# Minibinder design against a bacterial SHSP domain-containing protein

Target sequence: MILNFNQFENQNFFNGNPSDTFKDLGKQVFNYFSTPSFVTNIYETDELYYLEAELAGVNKEDISIDFNNNTLTIQATRSAKYKSEQLILDERNFESLMRQFDFEAVDKQHITASFENGLLTITLPKIKPSNETTSSTSIPIS

Starting 64-residue binder: DIYLEMSLLRALEIFKNRLIAYARAIWEARKRGDYKRAEYLSRRSDDAYTAMGMVYFEHMRRAQ

All structures and binding outcomes here are computed predictions, not laboratory measurements.

## Round 1: A23N/Y49L/M54K/F57Y

A23N/Y49L/M54K/F57Y greatly reduces predicted binding relative to the starting design. Y49, in the binder's second helix, lies against target K23, K27 and F30 and hydrogen bonds to Q100; leucine reaches only the lysines. Binder N23 and K54 keep their predecessors' contacts, while Y57 loses target F8. The shortened side chain at 49 is a plausible cause, though this round cannot separate the substitutions.

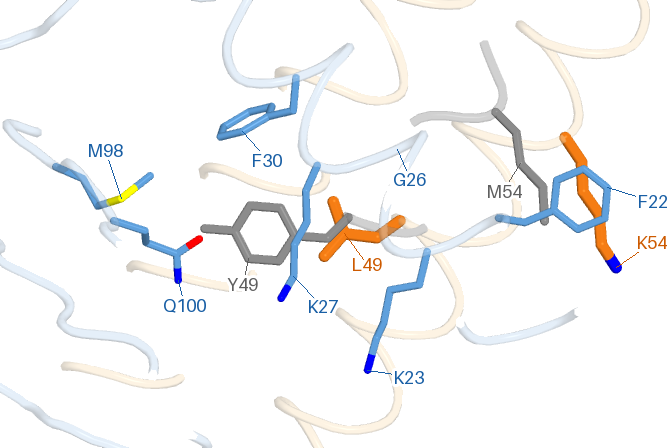
Y49L and M54K near target F22, K23, F30 and Q100, with old side chains gray, new ones orange and target residues blue. Each close-up shows one of several predicted models, with close polar atoms joined by dashes; the discussion ignores those that don't recur across predictions.

## Round 2: R30H/Y56R/F57R/E58P

R30H/Y56R/F57R/E58P comes out far behind in the prediction, with no reliable placement on the target. Binder Y56 normally covers target L25 and V29, and F57 meets F5, F8 and F22. Arginines probably suit this greasy surface poorly, and proline may disrupt the second helix.

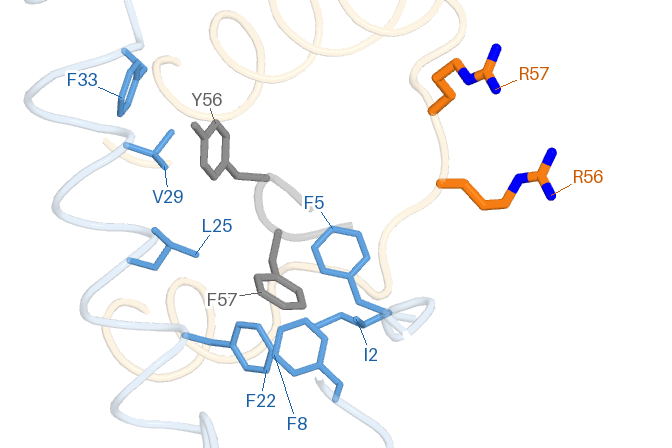
Y56R and F57R, laid onto the earlier pose, near target F5, F8, F22, L25 and V29.

## Round 3: R24L/Y49T/R61Y/Q64G

The calculation strongly disfavors R24L/Y49T/R61Y/Q64G and gives no dependable pose. In the starting design, binder R24 rests on target Q75, while R61 and Q64 touch F5. Threonine at 49 is probably too short to replace the tyrosine's reach to target F30 and Q100.

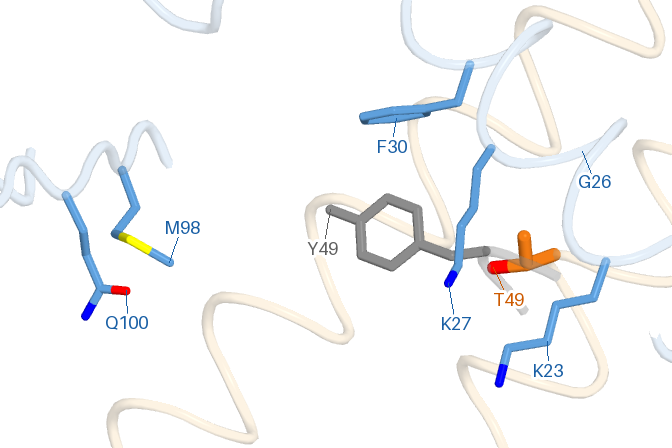
Y49T near target K23, K27, F30 and Q100.

## Round 4: T50I

T50I improves predicted binding, and this variant becomes the current lead. The threonine, in the second helix, only grazes target S19, F22 and K23, whereas isoleucine settles against S19 and K23. Its extra hydrocarbon likely fills a gap beside the lysine's nonpolar stem.

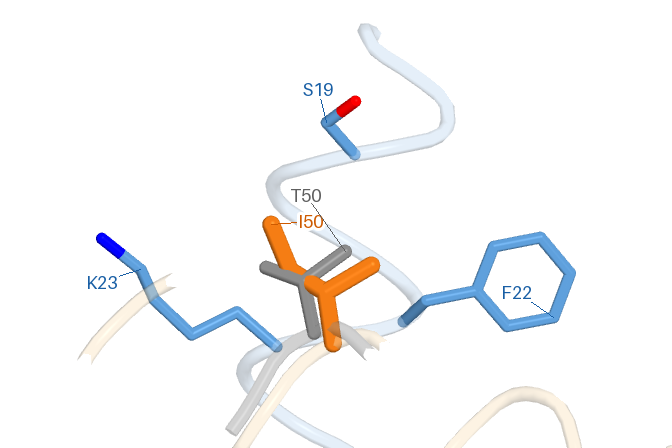
T50I beside target S19, F22 and K23.

## Round 5: S7P/W27H/K36E/A51M

S7P/W27H/K36E/A51M ranks better, and all four substitutions are carried forward. Only position 27, in the first helix, has a steady target contact: tryptophan leans on target S64, while histidine hydrogen bonds to D66. A smaller polar ring may suit this polar strand, but the gain belongs to the set as a whole. Binder Y56 also loses a contact with target F5.

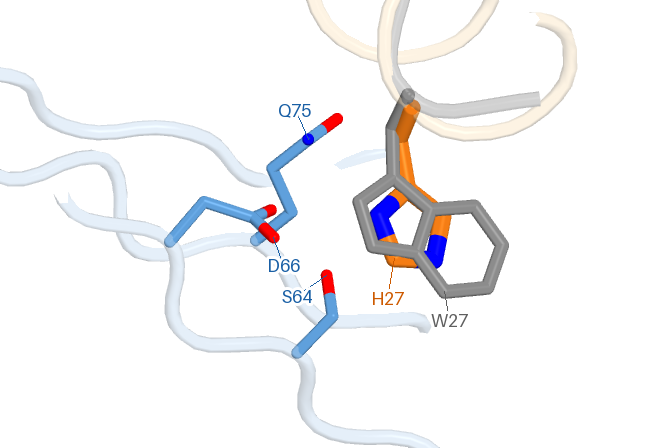
W27H beside target S64, D66 and Q75.

## Round 6: L9Q/A23G/Y49K/M60H

L9Q/A23G/Y49K/M60H is predicted to be very harmful, and the binder's position becomes uncertain. Binder L9 and M60 have no steady contacts to lose, but glycine removes the methyl that A23 sets against target M98. Lysine at 49 replaces an aromatic ring with a positive charge near target K23 and K27, which may repel it.

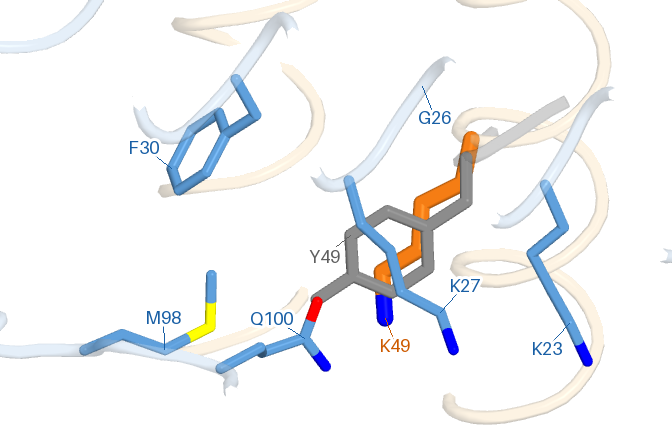
Y49K near target K23, K27, F30 and Q100.

## Round 7: L12M/E13A/D46L/Q64K

With L12M/E13A/D46L/Q64K, predicted binding drops sharply. Leucine at binder position 46 still touches target K23 but cannot form the aspartate's salt bridge. Binder residue 12 moves from target V29 to F33, and A13 just brushes L87. The whole pose shifts, separating the first helix from target M98 and breaking binder A23's backbone hydrogen bond to Q75. Losing the charge pair may contribute.

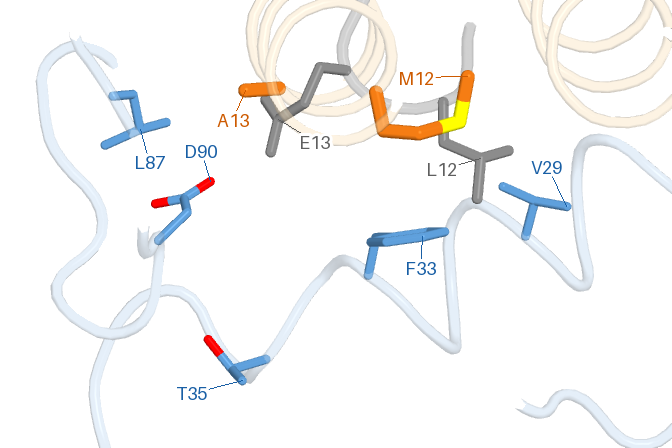
L12M and E13A near target V29, F33 and L87.

## Round 8: I20V/R24N/M54F/F57L

I20V/R24N/M54F/F57L ranks far worse than the current lead. Binder V20 keeps target M98 but loses S96, N24 retains only the backbone bond to Q75, and L57 keeps F22 but loses F5 and F8. Binder F54 meets target F22 as methionine does. The smaller side chains seem to thin the interface, and binder K16's hydrogen bond to the target T35 backbone also disappears.

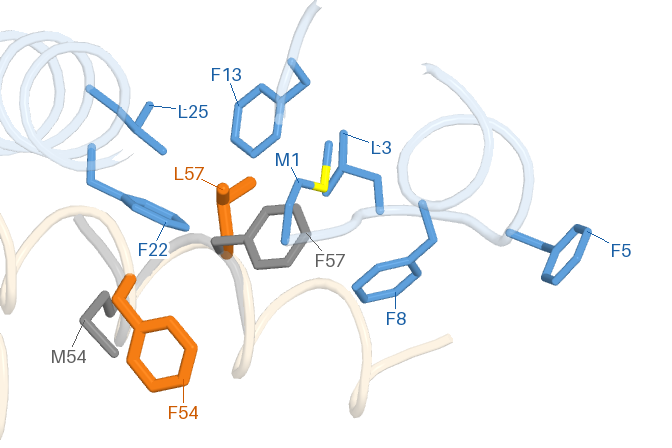
F57L and M54F near target F5, F8 and F22.

## Round 9: L9Y/D46Q/I50S/G53Y

L9Y/D46Q/I50S/G53Y falls far behind in the prediction and yields no trustworthy pose. Glutamine removes the charge that pairs with target K23, and serine gives up the isoleucine's bulk against S19 and K23. Binder G53 sits just off target F22, L25 and G26, where a tyrosine may not fit.

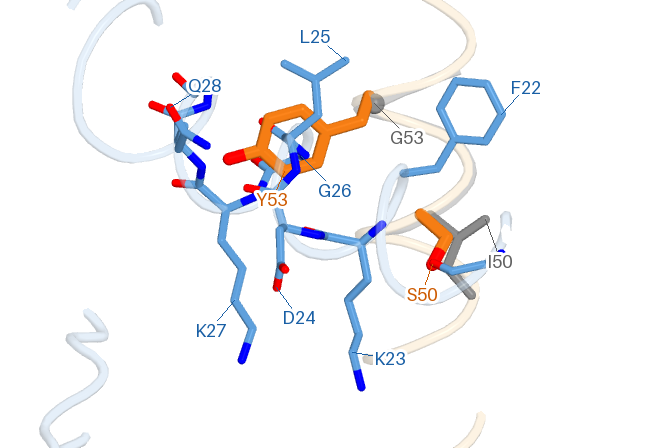
G53Y and I50S, laid onto the earlier pose, near target S19, F22, K23, L25 and G26.

## Round 10: Y49L

Y49L alone greatly reduces predicted binding. As in round 1, leucine keeps target K23 and K27 but loses F30 and the hydrogen bond to Q100. In the first helix, binder K16 loses its bond to target T35 and I20 leaves S96; new contacts with F33 and S64 do not compensate. Hydrophobicity alone appears insufficient here, since the tyrosine supplies both a ring and a hydroxyl.

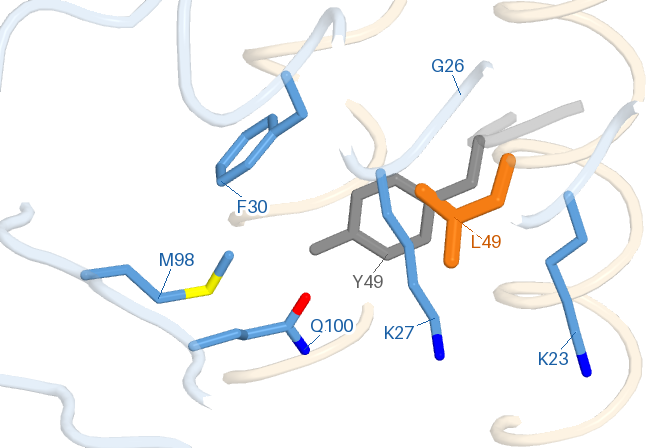
Y49L near target K23, K27, F30 and Q100.

## Round 11: Y49G

Y49G is also heavily disfavored by the calculation, this time without a settled pose. Glycine removes the side chain linking the target's helix, at K23, K27 and F30, to its strand at Q100. That supports reading binder Y49 as an anchor, although glycine may weaken the binder's helix too.

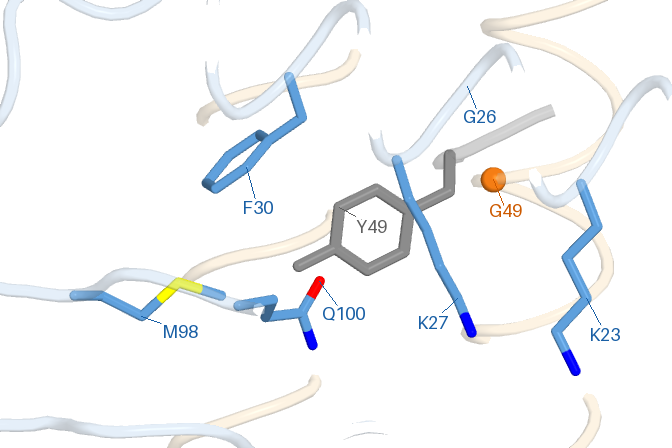
Y49G near target K23, K27, F30 and Q100.

## Round 12: P7Q/H27W/Y49N/Y56F

Predicted binding is much reduced by P7Q/H27W/Y49N/Y56F, and the model cannot place the binder with confidence. Tryptophan replaces the histidine that bonds to target D66, and binder residue 56 loses its hydroxyl. Asparagine at 49 can hydrogen bond but lacks tyrosine's length and ring, which could account for the result by itself.

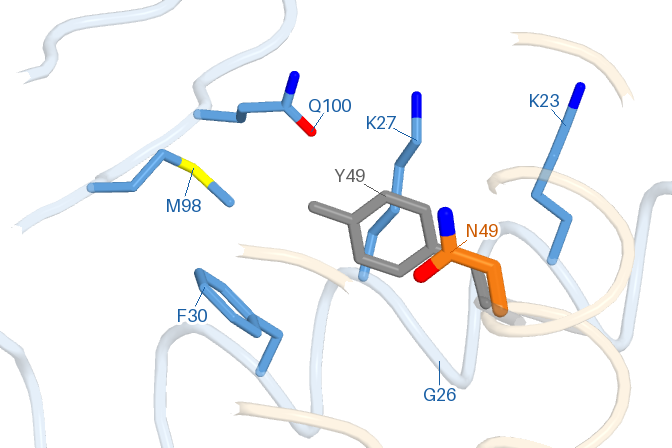
Y49N, laid onto the earlier pose, near target K23, K27, F30 and Q100.

## Round 13: M52F

M52F ranks much worse. In the second helix, phenylalanine keeps the methionine's contacts with target V29 and F30 and adds G26. The first helix rearranges, however: binder L12 trades target V29 for F33, K16 loses its bond to T35, and I20 leaves S96. The rigid ring may crowd a space to which flexible methionine adapts.

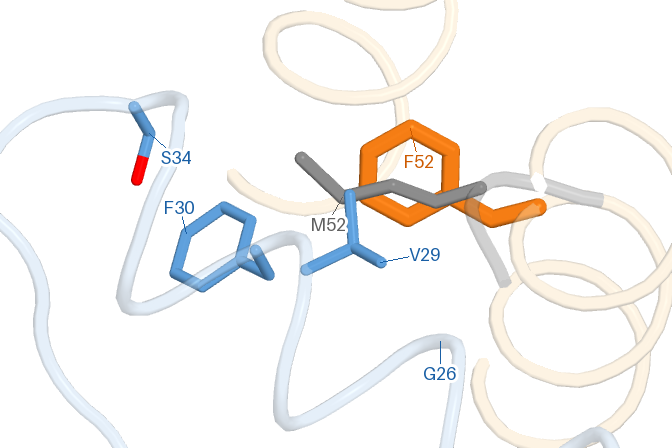
M52F beside target G26, V29 and F30.

## Round 14: D1S/L9E/N17R/D47N

D1S/L9E/N17R/D47N comes out ahead in the prediction and takes over as the current lead. None of these binder positions touches the target steadily, before or after, so the contacts do not explain the gain. Altered surface charge or helix stability is a possibility.

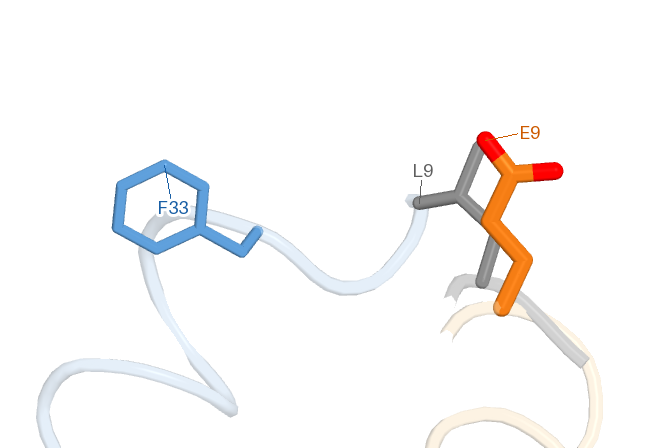
L9E near target F33.

## Round 15: I20F/A23N/M54K/Y56F

I20F/A23N/M54K/Y56F is predicted to be strongly harmful. Binder F20 trades target M98 for L97, while N23 adds T73 and a hydrogen bond to Q100. Binder F56 exchanges target F33 for F5, K54 brings a charge against F22, and M52 loses V29. The new hydrogen bond evidently does not offset the other changes, which disturb hydrophobic packing along both helices.

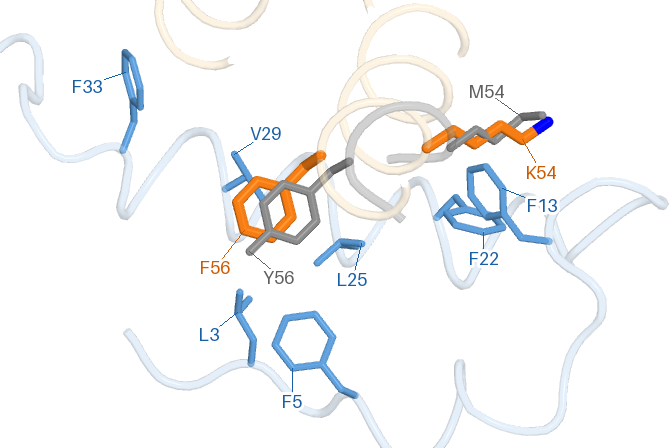
Y56F and M54K near target F5, F22, L25, V29 and F33.

## Round 16: G53F

G53F reduces predicted binding. Glycine scarcely meets the target, whereas phenylalanine presses on F22 and L25. Although new contacts with target F5 and F22 appear elsewhere, binder L12 loses V29, M52 loses G26 and Y56 loses L25. Together with G53Y, this suggests that a ring here wedges apart helices that glycine lets approach closely.

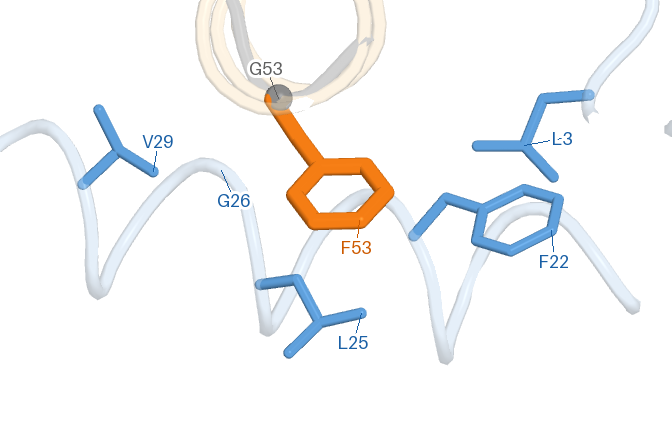
G53F near target F22, L25 and G26, with the old binder laid onto the new pose.

## Round 17: M54Y

M54Y leaves predicted binding essentially unchanged and is not carried forward. Tyrosine rests on target F22 just as methionine does, and binder M52 loses its contact with G26. Position 54 seems to have room for a ring without benefiting from it.

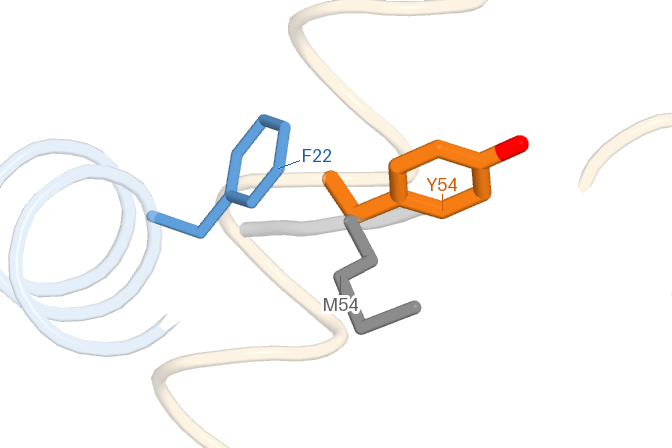
M54Y beside target F22.

## Round 18: L12Q/A23G/R24M/H27Y

The prediction puts L12Q/A23G/R24M/H27Y far behind. Binder Q12 keeps target V29 but loses F33, G23 loses M98, and Y27 exchanges the hydrogen bond to D66 for contact with S64. Binder M24 gains packing against target Q75, R30 forms a salt bridge with D66, and R61 reaches M1 and I2. These additions apparently cannot make up for the first helix's losses.

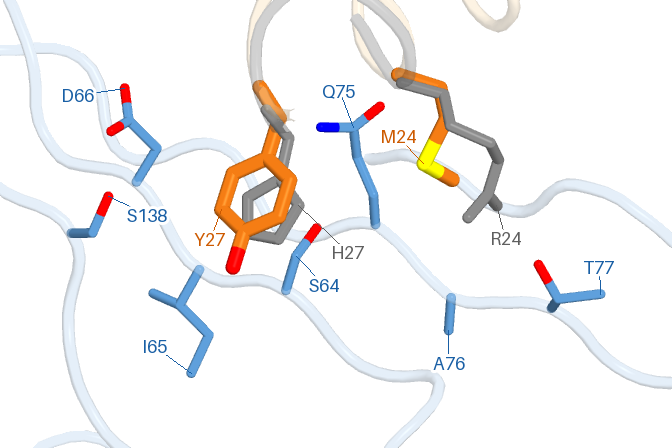
R24M and H27Y near target S64, D66 and Q75.

## Round 19: R30Q

R30Q ranks worse than the current lead. Near the end of the first helix, arginine lies against target N68, while glutamine hydrogen bonds to it. The new bond may be worth less than arginine's long side chain and its positive charge near target D66.

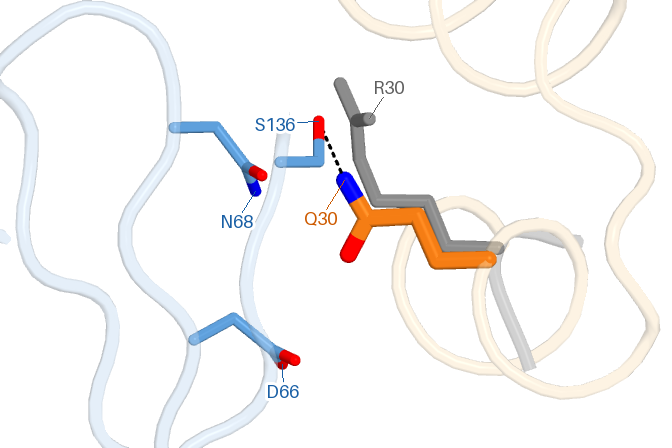
R30Q near target D66 and N68.

## Final design

The best design is the round 14 variant, which combines T50I, S7P/W27H/K36E/A51M and D1S/L9E/N17R/D47N. Its predicted binding is greatly improved over the start, and its interface is modelled with confidence.

Final sequence: SIYLEMPLERALEIFKRRLIAYARAIHEARKRGDYERAEYLSRRSDNAYIMMGMVYFEHMRRAQ

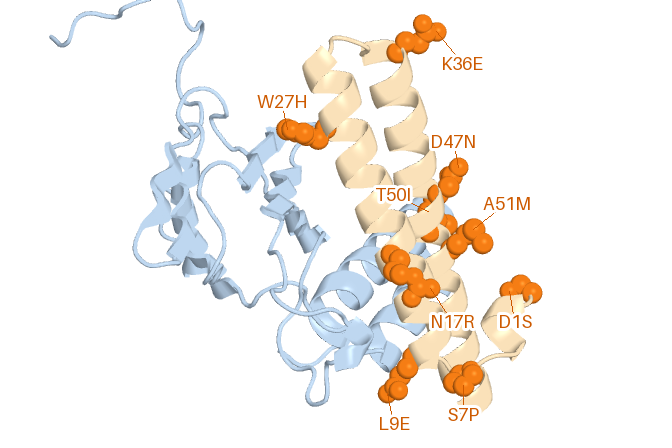
The final complex, with the target pale blue, the binder pale orange and side chains that differ from the start as orange spheres.

## What the target wants

The predictions favor a close fit along the target helix around F22 to F33. The clearest preference is for binder Y49, with its ring against target K23, K27 and F30 and its hydrogen bond to Q100; every variant replacing it ranks far worse. Isoleucine is favored over threonine at binder position 50, flexible methionine over phenylalanine at 52, and glycine over a ring at 53. Position 54 accepts methionine or tyrosine against target F22.

Support for most other positions comes from combined substitutions and is less certain. The favored designs keep binder Y56 and F57 on the hydrophobic patch around target F22, L25 and V29, and acidic D46 paired with target K23. In the first helix, nonpolar L12 and L19 cover target V29, F33 and F30, and K16 bonds to the T35 backbone. Binder I20 and small A23 fit against target M98, with backbone bonds from A23 and R24 to Q75. Polar H27 bonds to target D66, and arginine is favored over glutamine at binder position 30, beside target N68.

The calculations argue against replacing binder Y49, putting rings at 52 or 53 and, more tentatively, charging 56 and 57 or neutralizing D46. Added contacts are not favored when they displace existing ones.